Client: The target is a putative quinol monooxygenase from Streptomyces.

Target sequence: MTGGFALIARFELRDEAAADAFDALVDQMLADIKIHEPAALAYIVHTIPDEPMSRVFYELYEDQAAFDRHQEQRHAQCFLTEAEQHISALRVTFLHPDAGKCPTGI

Starting nanobody: QVQLQESGGGSVQAGGSLRLSCVASGSTSGFYRMDWYRQAPGKQRELVAGILLSGRADYGDFVKGRFTISRDNAKNTVYLQMDSLKPEDTAVYYCAAGFGSTGDEEYAYWGHGTQVTVSS

Folding the sequences together gives this model.
């Protein structure tokens, strides 16, 4: 029940083709996260209504060490390296979990 | 917890070369962007060079092809090769690292700086 370590990453993508390619890379990375990173408690990719070239990732980790281990994974490094050509902007905001409700049994 | 440590500064004659290094500890990789900034006394800090995770780089206008930035992701290290140095390059050089695509000072980690002095 301790707070955890969270962030939001907002990606702006160059055009529709870039967005499609980015989404394919996300699918590949997400599969590896599900298999290899049980300490990534949430990793949720969002589209934004009426903003077809924007994506928002919400990420929650058990602690900062879990986040650091995610950053070291080959699938995370490969994702960012390969996605770079499709990204016009990336903004990361770190969060301190304060209060809320999470789905049980995910 | 992340610490950035610069090295390689010193004094050289005009026309000389120096190679700066910056090692990130406490995190091994995952910084989307790593930068070199410089600040001379009484001047604003200015971007010298930045490099993305892929190795794609950009440079401040004053560099004019004299400096080269590179990174070694396995060592969590960024380098700045400085050639054809001029007295105007005299400054403290700072390493910075962040998770976004721009050198946003609000969300970046900063090193303590290394002095570069170029005598005429």
């Amino acid at each position: 029940m301790t707070g955890g370590f969270a962030l939001i990453a907002r990606f702006e993508l160059r055009d529709e083709a870039a967005a499609d390619a980015f989404d394919a890379l996300v699918d590949q990375m997400l599969a590896d996260i599900k298999i290899h990173e049980p300490a990534a408690l949430a990793y949720i990719v969002h589209t934004i209504p009426d903003e077809p070239m924007s994506r928002v990732f919400y990420e929650l980790y058990e602690d900062q060490a879990a986040f650091d281990r995610h950053q070291e994974q080959r699938h995370a490094q490969c994702f960012l390296t390969e996605a770079e050509q499709h990204i016009s902007a990336l903004r990361v905001t770190f969060l301190h979990p304060d209060a809320g409700k999470c789905p049980t049994g995910i | 917890q992340v610490q950035l440590q610069e090295s390689g500064g010193g004094s050289v004659q005009a026309g000389g070369s120096l190679r700066l290094s910056c090692v990130a500890s406490g995190s091994t990789s995952g910084f989307y962007r790593m930068d070199w900034y410089r600040q001379a006394p009484g001047k604003q800090r200015e971007l010298v060079a930045g490099i993305l995770l892929s190795g794609r780089a950009d440079y401040g206008d004053f560099v004019k092809g004299r400096f080269t930035i590179s990174r070694d992701n396995a060592k969590n290290t960024v380098y700045l090769q400085m050639d054809s140095l001029k007295p105007e390059d005299t400054a403290v050089y700072y390493c910075a690292a962040g998770f976004g695509s721009t050198g946003d000072e609000e969300y970046a980690y900063w090193g303590h700086g290394t002095q570069v002095t170029v005598s005429s």

Consultant: All structures and binding outcomes here are computed predictions, not measurements.

Client: Round 1 is Ser29Thr+Phe99Leu. Binder Ser29 grazes target Gln71 and Glu72; Phe99 rests against target Phe67, Val92 and Phe94. Does the variant bind more tightly than the starting design?

Consultant: No, it is predicted to bind far less tightly. No reliable pose emerges, perhaps because leucine cannot cover that hydrophobic patch as a ring does.

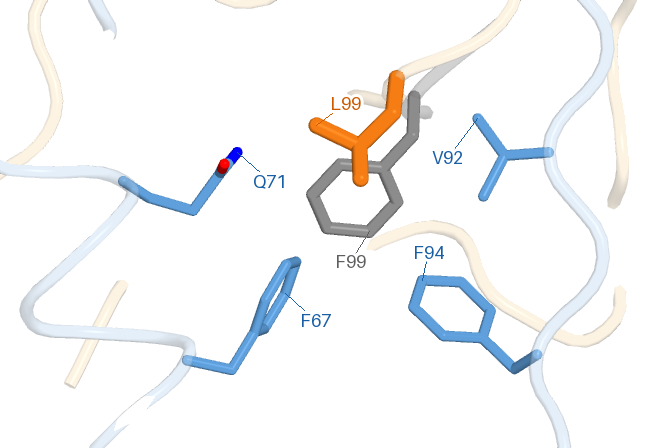
Phe99Leu (old side chain gray, new orange) beside target Phe67, Val92 and Phe94 (blue). Each close-up shows one of several predicted models, with close polar atoms joined by dashes; only those that persist from model to model count as bonds in the text.

Client: Round 2 is Ser29Tyr+Ser101Phe. Binder Ser101 hydrogen-bonds to target Leu90's backbone through both backbone and side chain. Characterise the outcome.

Consultant: Greatly impaired predicted binding, with no dependable pose. Phenylalanine lacks the hydroxyl and may crowd the backbone pairing.

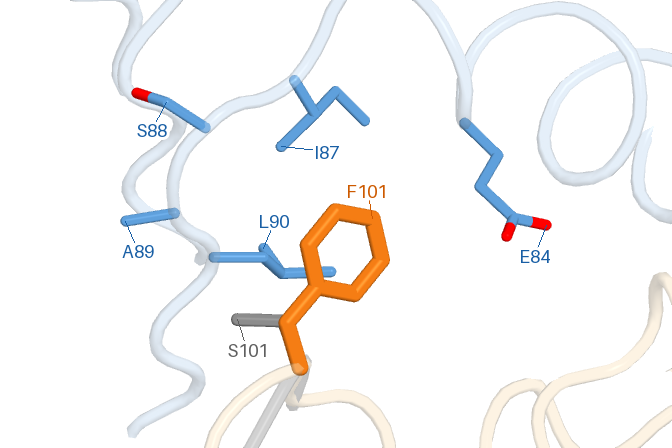
Ser101Phe near target Ala89 and Leu90.

Client: Round 3 is Thr28Val+Phe99Asn, replacing a hydrogen-bond partner of target Glu72 and the ring against Phe67. How does it compare with the running best?

Consultant: Modelled binding is far worse, and placement is uncertain. Small, polar asparagine probably suits the hydrophobic patch poorly.

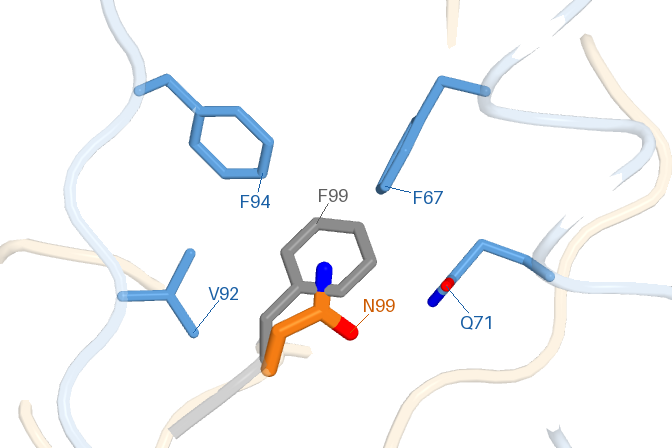
Phe99Asn overlaid on the earlier pose, near target Phe67 and Phe94.

Client: Round 4, Phe99Ala+Tyr107Phe, changes that ring and binder Tyr107, which has no lasting target contact. Is binding tighter?

Consultant: No, it is predicted to be much weaker, without a settled pose. Alanine's methyl group would leave the patch largely uncovered.

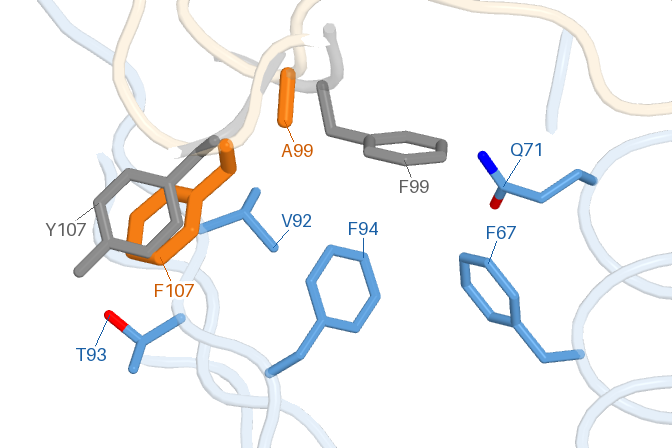
Phe99Ala+Tyr107Phe overlaid on the earlier pose, with target Phe67, Val92 and Phe94.

Client: Round 5 is Tyr32Leu+Tyr107Trp. Binder Tyr32 lies against target Leu80 and Leu90. What is the outcome?

Consultant: Impaired predicted binding, with no trustworthy pose. Leucine may not span those target leucines as tyrosine does.

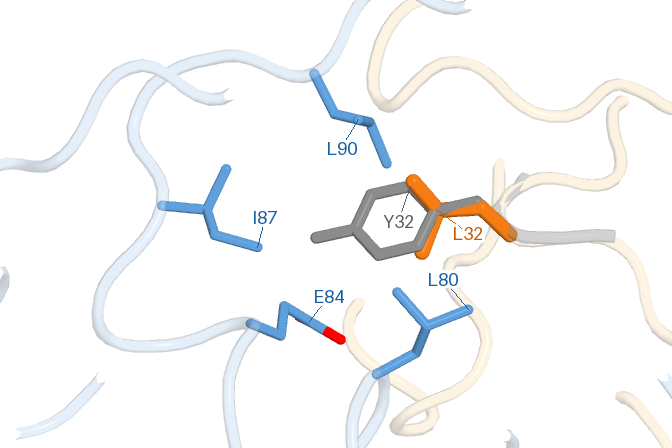
Tyr32Leu overlaid on the earlier pose, near target Leu80 and Leu90.

Client: Round 6 is Arg56Ser+Phe99Ile. Binder Arg56 leans on target Glu84, and Phe99 on the hydrophobic patch. How does it compare?

Consultant: Computed binding is far worse, with contacts unresolved. Branched isoleucine may fit poorly despite being hydrophobic, and losing a positive charge near Glu84 could also hurt.

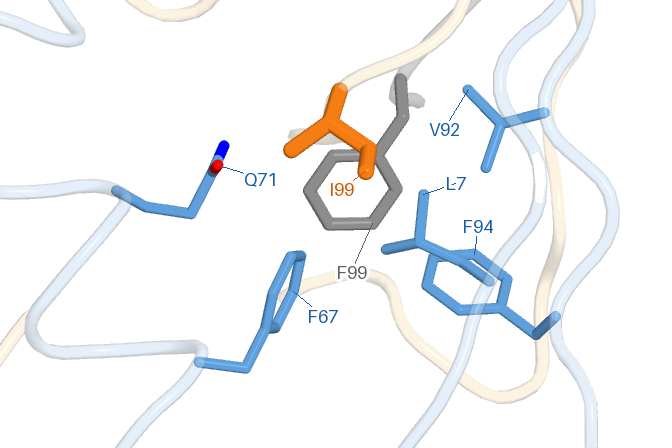
Phe99Ile beside target Phe67, Val92 and Phe94.

Client: Round 7 is Tyr32Arg+Gly100Gln. Both original residues meet target Leu90, Gly100 only faintly. Does it bind more tightly?

Consultant: No, far less tightly in the prediction, which finds no convincing pose. Arginine's charge may be unwelcome beside the target's leucines.

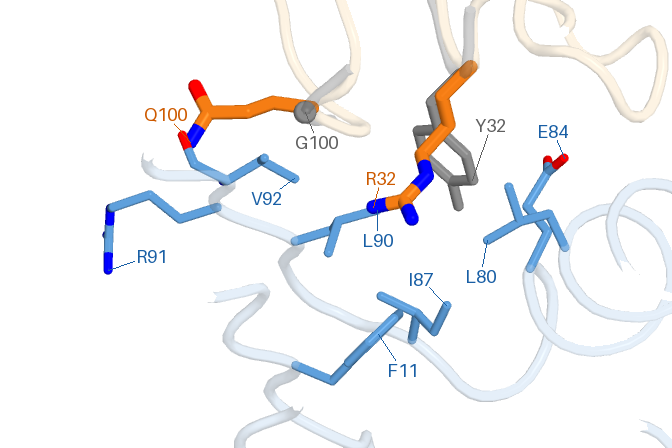
Tyr32Arg+Gly100Gln overlaid on the earlier pose, near target Leu80, Leu90 and Val92.

Client: Round 8 is Phe99Tyr+Gly100Ser, at the residues covering the hydrophobic patch and brushing target Leu90. Characterise the outcome.

Consultant: Essentially unchanged predicted binding, so the start remains the running best. The pose shifts: Tyr99 meets target Phe67, Gln71 and Val92, and Ser100 hydrogen-bonds to Val92's backbone. Binder Asp104 gains a salt bridge to target Arg91, while binder Tyr32 replaces Leu52 against target Glu84. Keeping an aromatic ring probably preserves the fit.

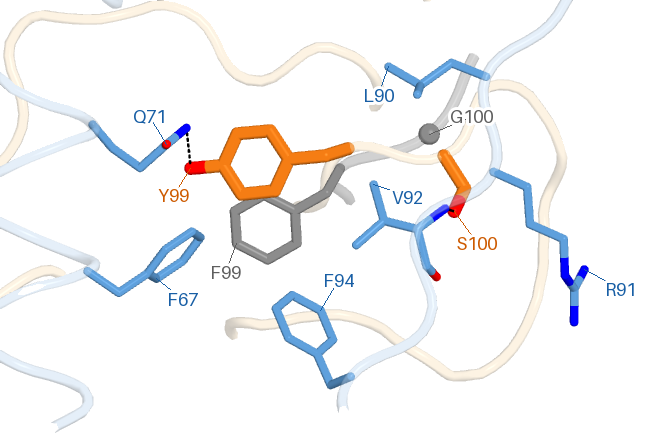
Phe99Tyr+Gly100Ser beside target Phe67, Gln71 and Val92.

Client: Round 9 is Gly30Lys+Tyr32Ala. Gly30's backbone hydrogen-bonds to target Gln71, and Tyr32 spans the target leucines. How does it compare?

Consultant: It is expected to bind worse, and its pose is unclear. Removing the ring may leave a gap, though lysine could contribute.

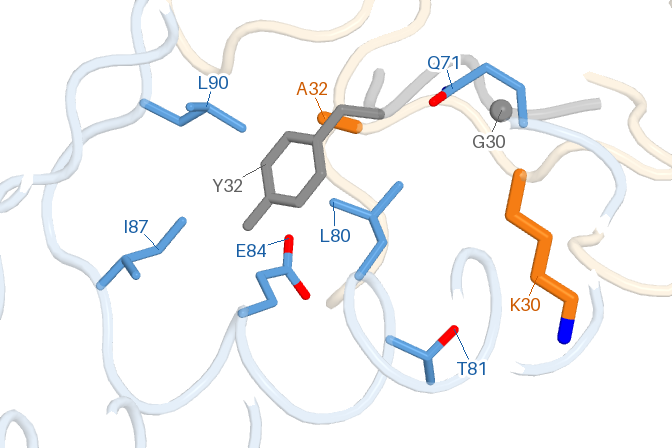
Gly30Lys+Tyr32Ala near target Gln71, Leu80 and Leu90.

Client: Round 10, Ser29Phe+Ser101Val, replaces the serines grazing target Gln71 and bonding to Leu90. Is binding tighter?

Consultant: No, modelled binding is much weaker, with no reliable placement. Valine cannot supply Ser101's side-chain hydrogen bond, a plausible cause.

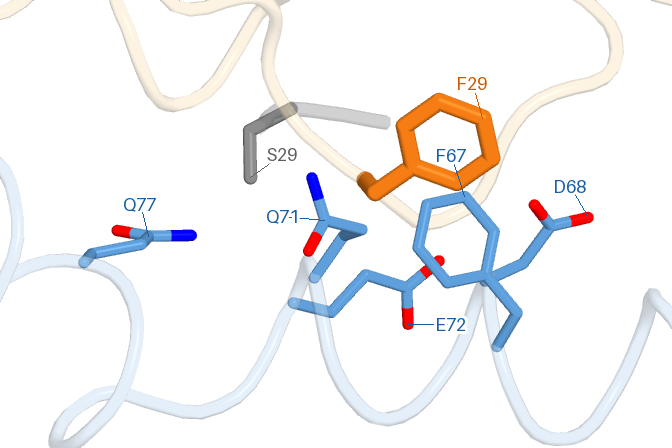
Ser29Phe overlaid on the earlier pose, near target Gln71 and Glu72.

Client: Round 11 is Thr28Val+Gly30Ser. The originals hydrogen-bond to target Glu72 and Gln71, respectively. What is the outcome?

Consultant: Predicted binding is about the same, so neither mutation is kept. Val28 only skims target Gln64 and Asp68, and Ser30 skims Gln71 and Glu72. The original hydrogen bonds therefore seem dispensable.

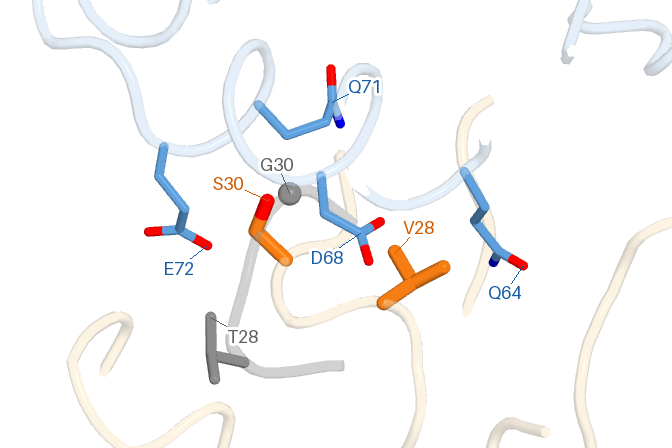
Thr28Val+Gly30Ser near target Asp68, Gln71 and Glu72, with the old binder overlaid on the new pose.

Client: Round 12 is Leu52Asn+Ser54Lys. Binder Leu52 touches target Glu84, and Ser54 hydrogen-bonds to it. How does it compare?

Consultant: It is predicted to bind far worse, without a credible pose. Lysine complements glutamate's charge, but may be too long to replace serine's close hydrogen bond.

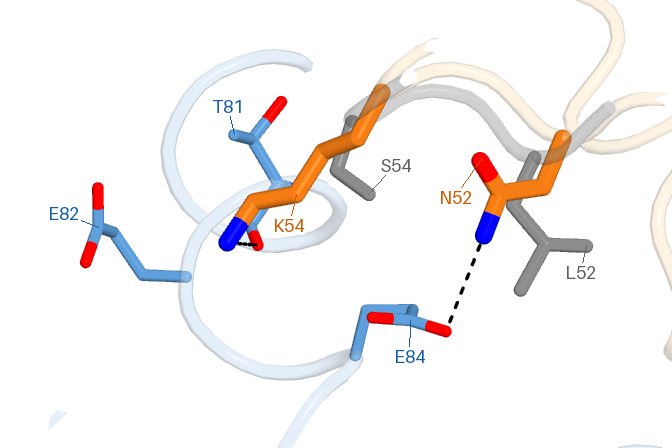
Leu52Asn+Ser54Lys near target Thr81 and Glu84.

Client: Round 13, Tyr32Gln+Ser101Val, changes the ring against target Leu90 and the serine bonded to its backbone. Does it bind more tightly?

Consultant: No, less tightly by prediction, with uncertain contacts. Losing either the ring or serine's hydroxyl could explain it.

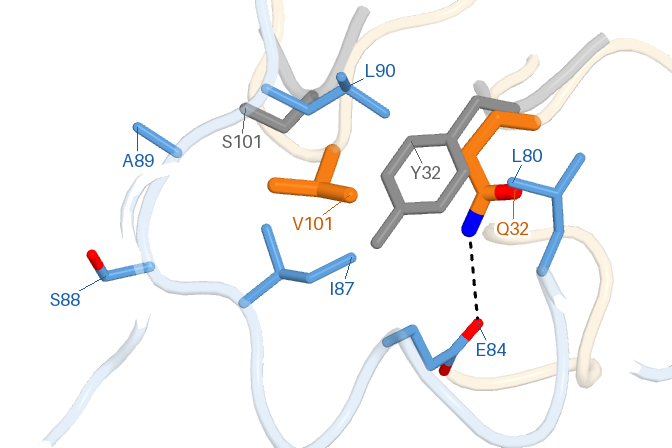
Tyr32Gln+Ser101Val near target Leu80 and Leu90.

Client: Round 14 is Ser29Leu+Phe99Gln, at the light contact with target Gln71 and the ring against Phe67. Characterise the outcome.

Consultant: Severely impaired computed binding, with no clear pose. Flexible, polar glutamine probably cannot replace a flat hydrophobic face.

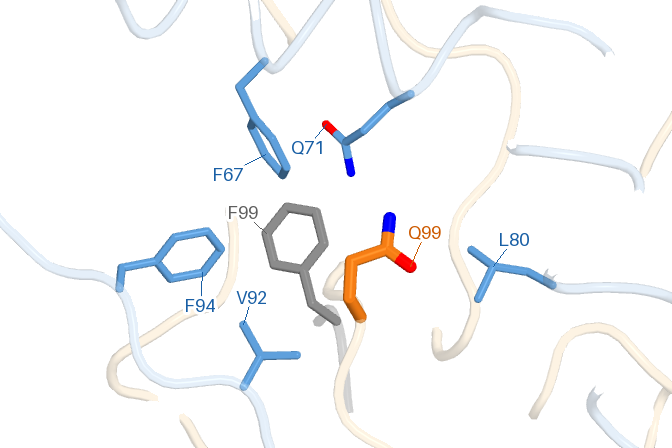
Phe99Gln beside target Phe67, Val92 and Phe94.

Client: Round 15 is Ser29Leu+Leu52Lys. Ser29 brushes target Gln71 and Glu72; Leu52 rests on target Glu84. How does it compare?

Consultant: Predicted binding is far worse. Without a dependable pose, contacts cannot explain why, though adding lysine near Glu84 again accompanies a loss.

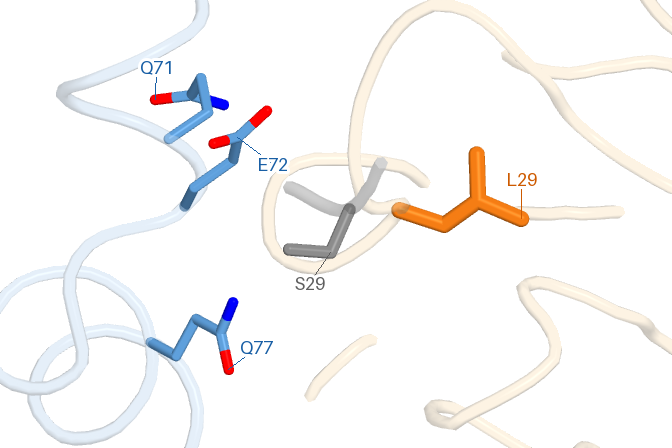
Ser29Leu overlaid on the earlier pose, near target Gln71 and Glu72.

Client: Round 16 is Ser27Thr+Tyr32Arg. Ser27 just reaches target Asp68; Tyr32 covers target Leu80 and Leu90. Is binding tighter?

Consultant: No, it is expected to be far weaker, with placement unresolved. Both Arg32 variants fare badly, suggesting that charge is a poor substitute for this ring.

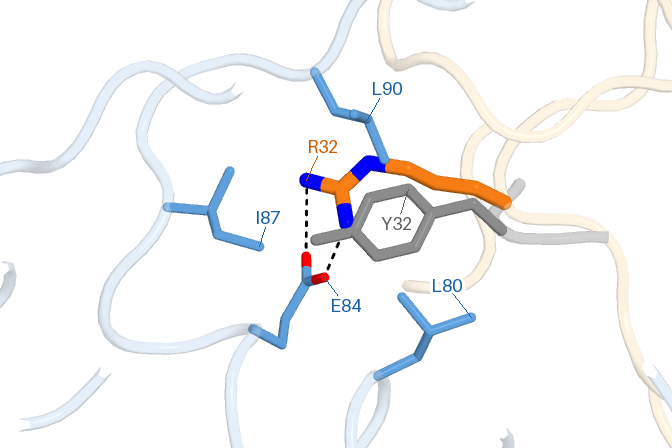
Tyr32Arg near target Leu80, Glu84 and Leu90.

Client: Round 17 is Gly30Ile+Phe99Tyr, changing the glycine bonded to target Gln71 and the ring on the hydrophobic patch. What is the outcome?

Consultant: Improved predicted binding, so both mutations enter the running best. Ile30 lies against target Gln77, while Tyr99 covers target Phe67, Val92 and Phe94 and reaches Gln71. Binder Ser27 now hydrogen-bonds to target Glu72, and Thr28's backbone to target Gln77. Binder Tyr32 trades target Leu80 for Glu84. Isoleucine may reseat the CDR1 loop while tyrosine preserves aromatic packing, but neither mutation is tested alone.

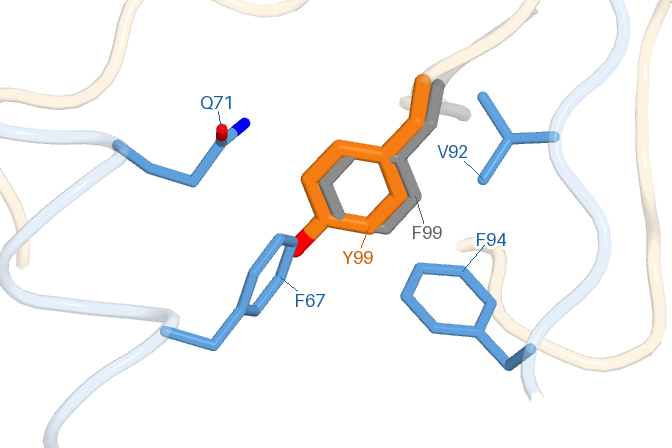
Phe99Tyr beside target Phe67, Gln71, Val92 and Phe94.

Client: Round 18 is Ile30Leu+Ser101Val. Ile30 touches target Gln77; Ser101 sits against target Ala89 and Leu90, bonding to the latter's backbone. How does it compare with the running best?

Consultant: Modelled binding is far worse, with no reliable pose. Every variant replacing Ser101 loses ground, which points to its small size and hydroxyl, although Leu30 may share responsibility.

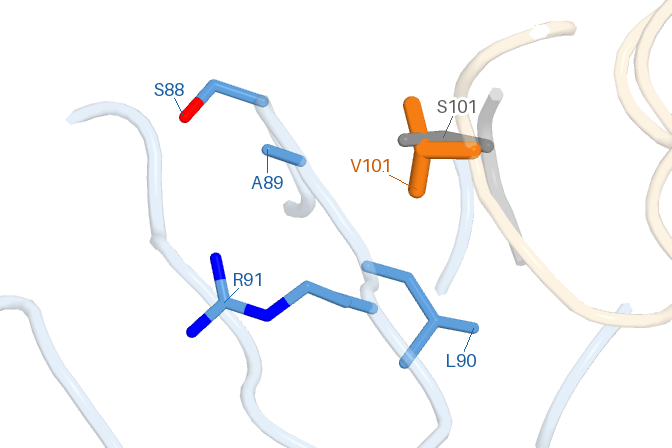
Ser101Val overlaid on the earlier pose, near target Ala89 and Leu90.

Client: Round 19 is Ser29Gln+Gly100Asp. Ser29 now rests on target Gln71, and Gly100 grazes target Leu90 and Val92. Does it bind more tightly?

Consultant: Yes, it is predicted to, and both mutations are kept. Gln29 stays against Gln71. Asp100 fits against target Leu90, Arg91 and Val92 and hydrogen-bonds to Val92's backbone. Binder Ser54 loses a backbone hydrogen bond to target Glu84, and Ser101 loses its packing against Leu90 but keeps its hydrogen bonds. Fuller contact along the target strand may explain the gain, though the mutations' effects cannot be separated.

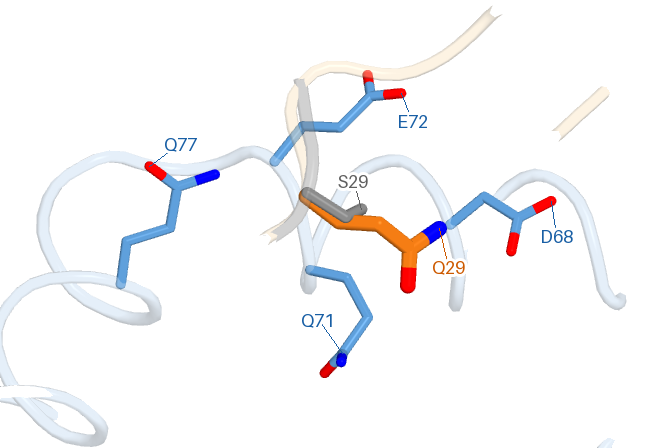
Ser29Gln near target Gln71, Glu72 and Gln77.

Client: Which design is best overall?

Consultant: Ser29Gln+Gly30Ile+Phe99Tyr+Gly100Asp, which has a confidently modelled interface and is predicted to bind far better than the start.

Final sequence: QVQLQESGGGSVQAGGSLRLSCVASGSTQIFYRMDWYRQAPGKQRELVAGILLSGRADYGDFVKGRFTISRDNAKNTVYLQMDSLKPEDTAVYYCAAGYDSTGDEEYAYWGHGTQVTVSS

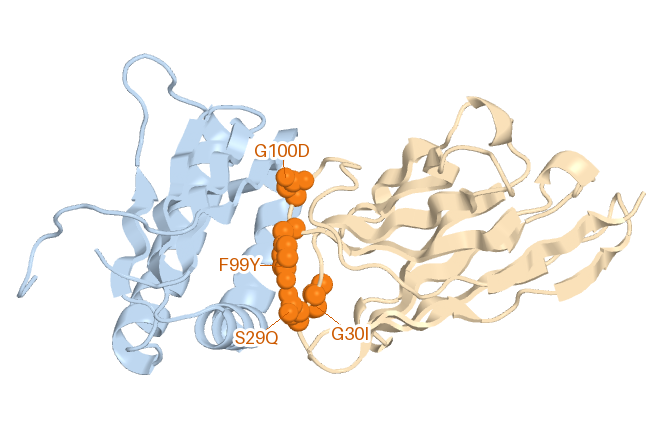
The final complex, with the target pale blue, the binder pale orange and mutated side chains as orange spheres.

Client: What does this target want from a binder?

Consultant: The predictions favor aromatic rings at binder position 99, over target Phe67, Val92 and Phe94, and at 32, against target Leu80, Glu84 and Leu90. Along the target strand, they favor binder Asp100 and Ser101, short polar residues that bond to its backbone. In CDR1, they favor Gln29 against target Gln71 and Ile30 against target Gln77. In CDR2, Leu53 provides packing, Ser54 a hydrogen bond and Arg56 a salt bridge, all to target Glu84, although Arg56 also sits near the like-charged target Arg14.

They argue against non-aromatic residues at binder positions 32 or 99, hydrophobic replacements for Ser101, and lysine at 52 or 54. Because the mutations come in pairs, each single-position preference remains an inference.